Our starting design is an antibody Fv that sits against a helical face of its target, a YlxR domain-containing protein from Chloroflexota.

Here is the target: MKGASRPDRSTAVTQTAKKKKGPRQKHVPQRTCVACRHTDAKRTLIRLVRDADARVHIDPTGKRNGRGAYLCNDPACWDQALRRHALERALRVSALHPDDLAALEAYARTLPSVTGVK

And here is the starting design: VH: EVQLVESGGGLVKPGGSLRLSCAASGFTFSSYYMHWVRQTPEKRLEWVATIAPYGVLTYFPDSVKGRFTISRDNAKNSLYLQMNSLRAEDTAVYYCARLDVGTPDSPSEGLDVWGQGTTVTVSS VL: DIVMTQTPLSLSVTPGQPASISCKSSQRLEDFDGDIYLNWYLQKPGQSPQLLIYYASKRASGVPDRFSGSGSGTDFTLKISRVEAEDVGVYYCMQIDKYPDTFGGGTKVEIK

Computed backbone of the complex, before any changes:
């Protein structure tokens, strides 16, 4: 029997993460980009939220009430989401308002992965 | 009648520049993603550029990135391709094409309207 | 880059007979929702390409039902149930699953 155990720094951090288990793992801490579905491990996810009037907002603080969806901070994911109607499905709206579409395209331009002049 | 008409092709020396235009009619141009696609003398098709409806997001393959610029003027229903530092391998017929993405209820993703093409020849 | 490989390079078909064209991708073509971003185009002699099939199997507007697309993963097929004279031209597959968008090398269909 070991009288002194090894430092549990790594196991404590790792073991607390693994204690969070549901039947399907539908827990909120692990968020997925609606375009690429791949993980947030190396990428910032940006929340988009539908309000009560079916308008869509960029929610950088994550505190806005409403149905949310997430996209990577990669312009390619925003392009795919807009072209393939992924936001409409995830936010359960029949269509994005034109002003919201314009705002989403403009915001995507500000993202760090630069593929063109704009 | 939905129509796309390219213009501006011609003969140019290596290192030169050329600007292609595409005039759109018969549809709401400002609502569509637009593409440039080229066809080489060997009949291979190559994607060249994409531009989003508001003209803010643009995409290019590595073969032309930094040399080509895509732009649009939605008030004039016009699409443009500025080609700089041209090379022999840029010799092709250049098409503009409309990307149809459909609606959320009836989605699609395909180049459903093409122009007739304009020929670019890069030769010494 | 995803390489698209078409076979055969050419077909010579008796009118009224079926034709089949293969397109293979170097990587799987599949969104996490199961959508397959694979198109087929026909370029008739002297014309621009025209869209035949999107989502691997959906016919574009105005395309006759003798054209059908199928496949998943890396293996895709375009079939023409009975070839007609107006079907002559070069057929291309195209993936739009991941940038850069890429085309197959083409399959020439002729009447014999």
């Amino acid at each position: 029997m070991k009288g002194a155990s090894r430092p549990d720094r790594s196991t404590a951090v790792t073991q607390t993460a693994k204690k969070k288990k549901g039947p399907r793992q539908k827990h909120v801490p692990q968020r997925t980009c609606v375009a690429c579905r791949h993980t947030d491990a190396k990428r910032t996810l940006i929340r988009l939220v539908r309000d009560a009037d079916a308008r869509v907002h960029i929610d950088p603080t994550g505190k806005r009430n409403g149905r949310g969806a997430y996209l990577c901070n990669d312009p390619a994911c925003w392009d795919q989401a807009l072209r393939r109607h992924a936001l409409e499905r995830a936010l359960r709206v029949s269509a994005l308002h034109p002003d919201d579409l314009a705002a989403l395209e403009a915001y995507a331009r500000t993202l760090p992965s630069v593929t063109g002049v704009k | 009648e939905v129509q796309l008409v390219e213009s501006g092709g011609g003969l140019v020396k290596p290192g030169g520049s050329l600007r292609l235009s595409c005039a759109a009619s018969g549809f709401t141009f400002s609502s569509y993603y637009m593409h440039w696609v080229r066809q080489t003398p060997e009949k291979r098709l190559e994607w060249v550029a994409t531009i989003a409806p508001y003209g803010v997001l643009t995409y290019f393959p590595d073969s032309v990135k930094g040399r080509f610029t895509i732009s649009r003027d939605n008030a004039k229903n016009s699409l443009y391709l500025q080609m700089n530092s041209l090379r022999a391998e840029d010799t092709a017929v250049y098409y503009c094409a409309r990307l149809d993405v459909g609606t959320p209820d009836s989605p699609s993703e395909g180049l459903d309207v093409w122009g007739q093409g304009t020929t670019v020849t890069v030769s010494s | 880059d995803i390489v698209m490989t078409q076979t055969p390079l050419s077909l010579s078909v008796t009118p009224g007979q079926p034709a089949s064209i293969s397109c293979k991708s170097s990587q799987r073509l599949e969104d996490f929702d199961g959508d397959i971003y694979l198109n087929w185009y026909l370029q008739k002699p002297g014309q621009s390409p025209q869209l035949l099939i999107y989502y691997a199997s959906k016919r574009a507007s105005g395309v006759p039902d003798r054209f059908s697309g199928s496949g998943s993963g890396t293996d895709f097929t375009l079939k023409i149930s009975r070839v007609e004279a107006e079907d002559v031209g070069v057929y291309y597959c195209m993936q739009i699953d991941k940038y850069p968008d890429t085309f197959g090398g083409g399959t020439k269909v002729e009447i014999k």

Every structure and outcome we discuss is computed, with no affinity measurement behind it. Binder residues carry HC or LC, for heavy or light chain, and are numbered sequentially along each; residues without that prefix are the target's.

The second HC loop lies along the target helix bearing Glu105 and Arg109. HC Tyr33 and LC Tyr99 hydrogen-bond to Asp79, while HC Glu109 forms salt bridges with Arg83 and Arg84. The third HC loop also reaches His85, and LC Phe32 leans on Arg37. We compare each mutant with the parent, meaning the best design so far.

With HC Tyr33 to Lys and LC Phe32 to Arg, predicted affinity falls sharply. In the parent, the tyrosine meets Asp79 and Arg83, and the phenylalanine meets Arg37. The mutant cannot be placed reliably, so we have no new contacts to inspect. Both replacements put positive charge near target arginines, which suggests repulsion, but we cannot single out either.

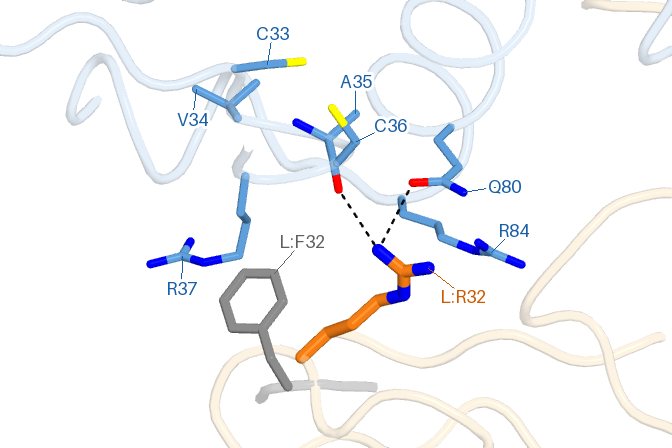
LC Phe32 to Arg is shown with Cys36, Arg37 and Arg84, the old side chain in gray, the new in orange and target residues in blue. The close-ups each come from a single predicted structure, whose polar contacts are dashed; the text goes by what most predictions agree on, which may be fewer bonds.

Here we examine LC Phe32 to Leu. Predicted binding is essentially unaffected, and we keep the parent. The pose shifts, but leucine rests against Arg37 as phenylalanine does, so this contact seems not to require a ring.

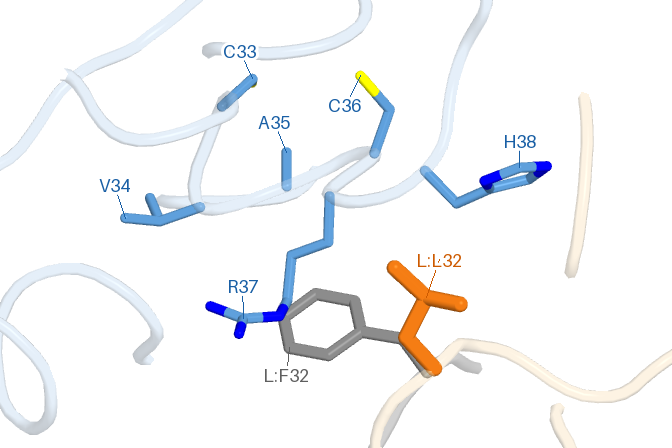
LC Phe32 to Leu is shown with the target stretch from Cys33 to His38.

Applied to the parent, HC Pro53 to Lys with HC Val101 to Thr favors predicted binding, and this mutant becomes the parent. The proline only grazes Glu105; the lysine bonds to it through its backbone and touches Leu101. Threonine preserves valine's contacts with Arg83 and His85. As the pose shifts, HC Gly102 gains a backbone hydrogen bond to His85, while HC Gly55 loses one to Glu105. Removing proline frees a backbone NH, which may help, though neither replacement is tested alone.

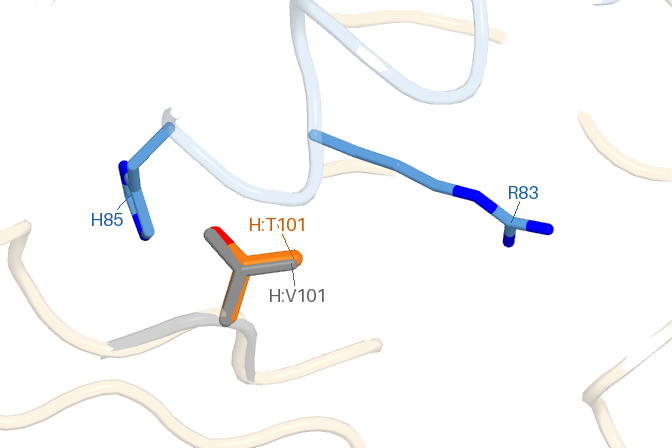
HC Val101 to Thr appears beside Arg83 and His85, with the old binder laid onto the new pose.

With LC Phe32 to Ser and LC Tyr99 to Arg, computed affinity rises, and both replacements carry forward. Where the phenylalanine lies against Ala35, Cys36 and Arg37, serine hydrogen-bonds to the Ala35 backbone and still touches the other two. The tyrosine has no stable contact in the parent, whereas arginine forms a salt bridge with Asp79, despite the like charge of Arg83 nearby. Arg84 also gains bonds to LC Asp31 and LC Asp97. These polar contacts plausibly explain the gain, but we cannot divide the credit.

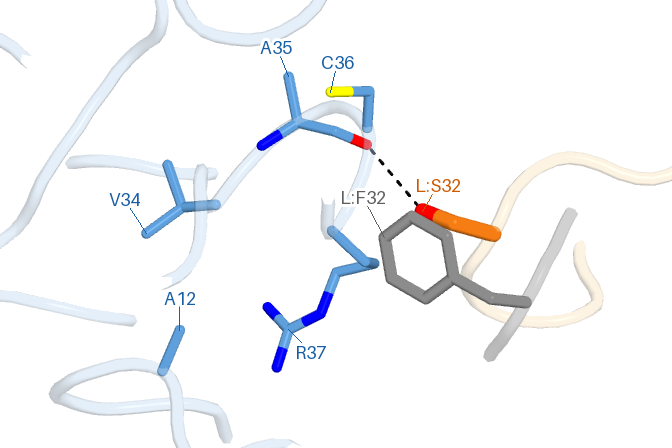
LC Phe32 to Ser is shown near Ala35, Cys36 and Arg37.

Now consider HC Leu57 to Gln. Modelled binding is diminished, so the parent stays. Both side chains contact Glu105, Ala108 and Arg109, and glutamine, in a shifted pose, even adds a hydrogen bond to the Arg109 backbone. That bond probably fails to repay the cost of taking an amide out of water.

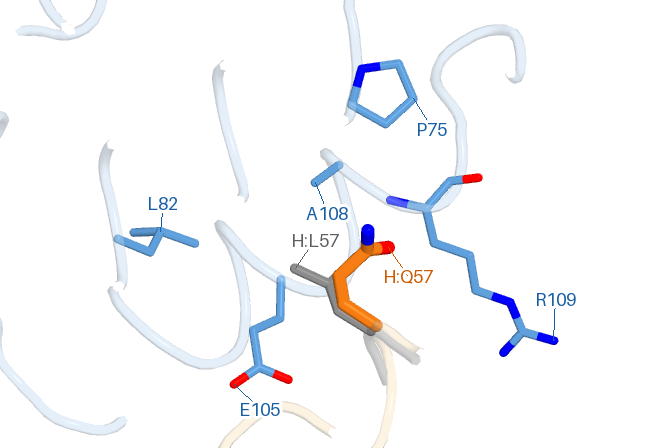
HC Leu57 to Gln is shown among Leu82, Glu105, Ala108 and Arg109.

Applied together, HC Tyr33 to Phe and HC Leu57 to Tyr strongly disfavor predicted binding, and we drop both. Phenylalanine keeps the Arg83 contact and adds Leu82. The new tyrosine gives up leucine's contacts with Glu105 and Arg109, reaching instead to Pro75 and Asp79, and LC Asp97 loses its backbone bond to Arg84. The ring may be too large for leucine's place, although the hydroxyl missing from HC position 33 could also matter.

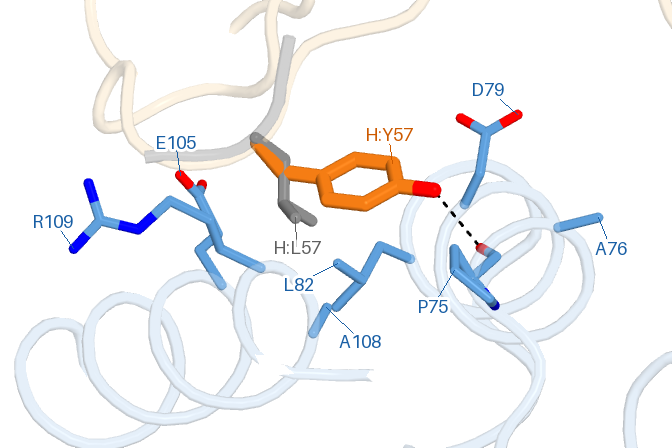
HC Leu57 to Tyr appears with Pro75, Asp79, Glu105 and Ala108.

With HC Tyr33 to Gln and LC Ser61 to Met, expected affinity falls, and the parent stands. Glutamine still touches Arg83, but methionine loses serine's contact with Met1, and the bond from LC Asp97 to Arg84 disappears again. Perhaps a flat ring supports Arg83 better than an amide does, but this pair cannot settle that.

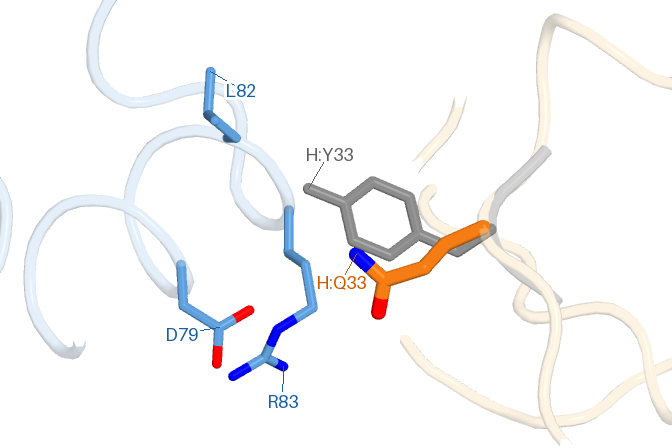
HC Tyr33 to Gln is shown beside Asp79, Leu82 and Arg83.

Next we examine HC Leu57 to Ile with HC Leu99 to Val. Predicted binding is greatly diminished, so neither is kept. Isoleucine holds Glu105 and Ala108 but loses Arg109, and valine loses leucine's faint touch on Arg83. Elsewhere, hydrogen bonds to Pro75 and Arg89 appear, while a Pro98 contact and a bond to Arg84 vanish. Branching close to the backbone may fit poorly, though the contacts hardly explain so large a loss.

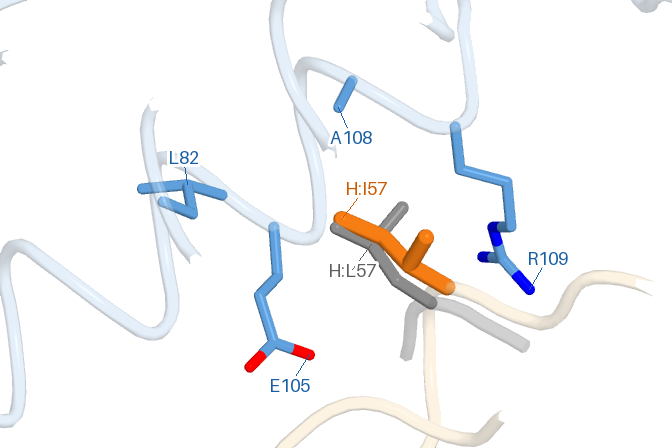
HC Leu57 to Ile is shown with Leu82, Glu105, Ala108 and Arg109.

Applied to the parent, HC Asp100 to Ile with LC Arg99 to Gly disfavors computed binding, and we set it aside. The aspartate's salt bridge with Lys2 goes, as does the arginine's with Asp79. The pose shifts, and neither new residue finds a lasting partner. HC Tyr59 picks up a hydrogen bond to Asp79, apparently too little compensation.

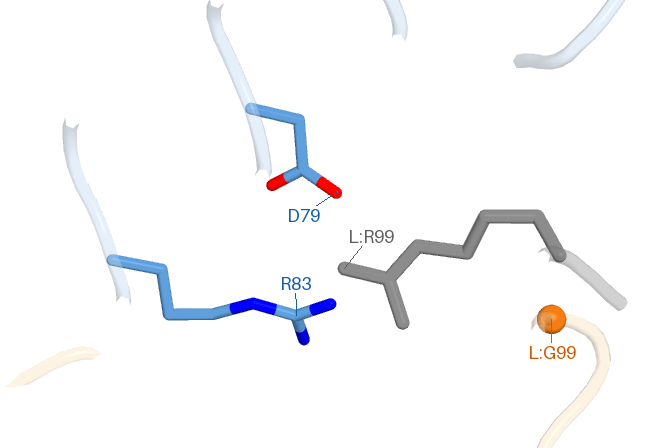
LC Arg99 to Gly appears beside Asp79 and Arg83.

With HC Val56 to Phe, predicted affinity rises, giving us a new parent. The ring touches Glu105 and Arg109, as valine does, and extends to Ala106. A backbone bond to Arg109 is lost, but HC Gly55 regains its bond to Glu105. This lone replacement earns the credit, probably by covering more of the helix.

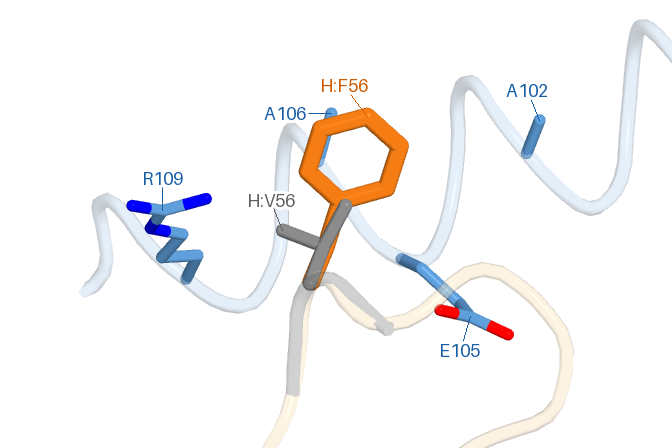
HC Val56 to Phe is shown along Ala102, Glu105, Ala106 and Arg109.

Here we examine LC Glu30 to Asp. Modelled binding is about the same, and the parent remains. Neither acid holds a stable target contact, so shortening the side chain presumably disturbs little.

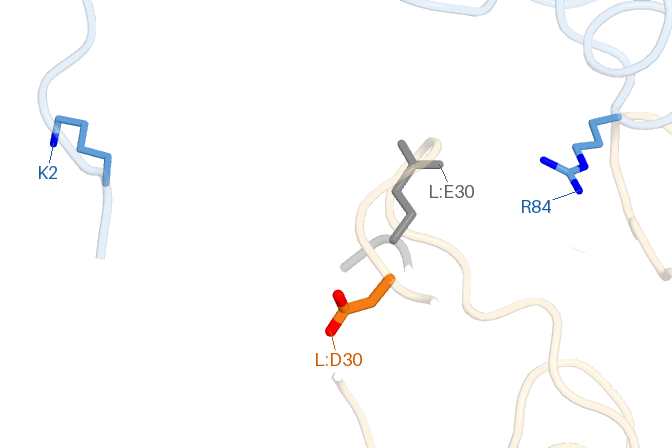
LC Glu30 to Asp is shown with Lys2 and Arg84.

Applied together, HC Thr101 to His and LC Tyr37 to Asp are predicted to be roughly binding-neutral, and neither carries forward. Histidine keeps threonine's contacts, lies against His85 and adds a hydrogen bond to the Arg83 backbone. Aspartate exchanges tyrosine's packing against Arg84 for a salt bridge. However, LC Ile96 and LC Asp97 lose their backbone bonds to Arg84, so gains and losses may cancel.

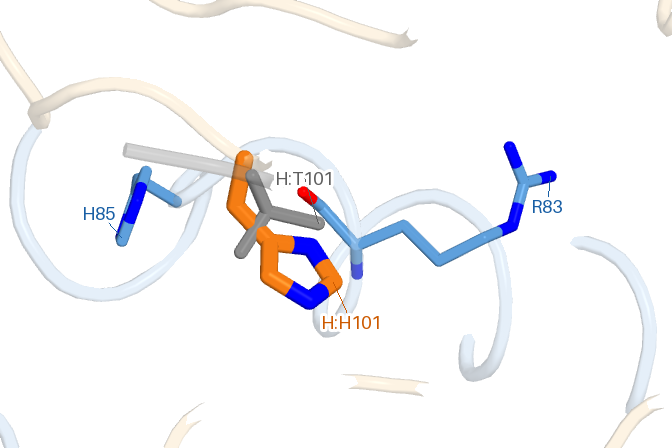
HC Thr101 to His appears beside Arg83 and His85.

With HC Tyr54 to Val and HC Pro107 to Ser, computed affinity stays about where it is, and we retain the parent. In a shifted pose, valine loses Pro98 but keeps Leu101, Ala102 and Glu105, backbone bond included. Serine, like proline, only brushes His85. The tyrosine's longer reach therefore looks dispensable.

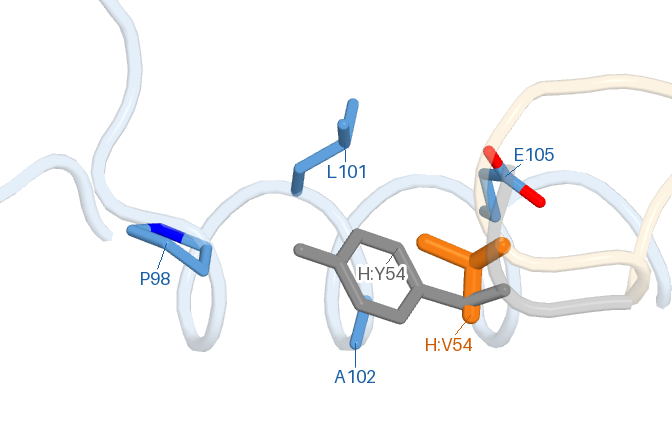
HC Tyr54 to Val is shown with Pro98, Leu101, Ala102 and Glu105.

Now take HC Asp100 to Asn with LC Ile96 to Thr. Predicted binding is largely unaffected, and the parent is unchanged. In this parent the aspartate has no persistent contact, and asparagine finds none. Threonine keeps isoleucine's bond to Arg84, understandably, since it comes from the backbone.

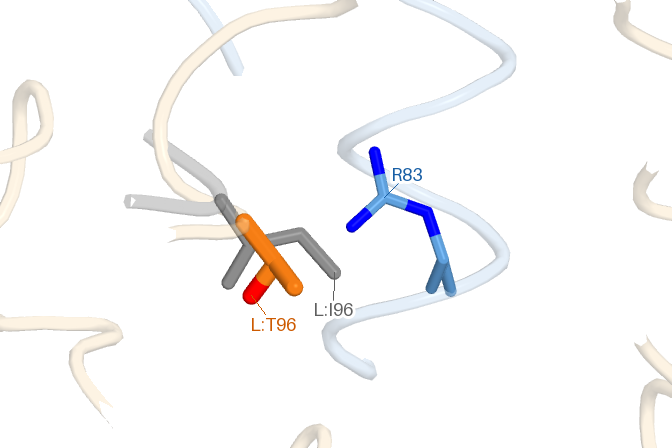
LC Ile96 to Thr is shown with Arg83.

Our best design overall thus carries HC Lys53, HC Phe56, HC Thr101, LC Ser32 and LC Arg99. It is predicted to bind far better than the start, with a confidently modelled interface.

Here is its sequence: VH: EVQLVESGGGLVKPGGSLRLSCAASGFTFSSYYMHWVRQTPEKRLEWVATIAKYGFLTYFPDSVKGRFTISRDNAKNSLYLQMNSLRAEDTAVYYCARLDTGTPDSPSEGLDVWGQGTTVTVSS VL: DIVMTQTPLSLSVTPGQPASISCKSSQRLEDSDGDIYLNWYLQKPGQSPQLLIYYASKRASGVPDRFSGSGSGTDFTLKISRVEAEDVGVYYCMQIDKRPDTFGGGTKVEIK

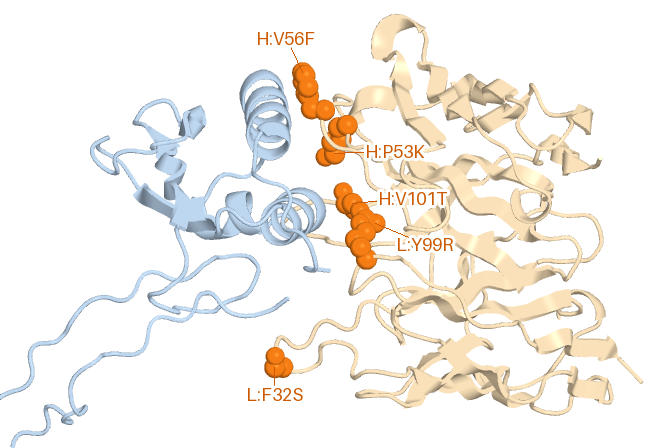
The whole final complex shows the target in pale blue, the binder in pale orange and side chains that differ from the start as orange spheres.

So what does this target want? Along the Glu105 helix, the predictions favor backbone hydrogen bonds from HC positions 53 to 56, a phenylalanine ring at HC 56 and leucine at HC 57. Around Asp79, Arg83 and Arg84, they favor complementary charges, supplied by LC Arg99 and HC Glu109, with HC Tyr33 alongside. The evidence there is less direct, since that glutamate is never varied and the other two change only in double mutants. Backbone bonds from HC 101 and HC 102 to His85, and from LC 96 and LC 97 to Arg84, complete the interface, with some side-chain freedom at HC 101 and LC 96.

The predictions argue against glutamine at HC 57. More tentatively, they argue against tyrosine or isoleucine there, against giving up HC Tyr33 or the salt bridge to Asp79, and against placing positive charges at HC 33 and LC 32 together.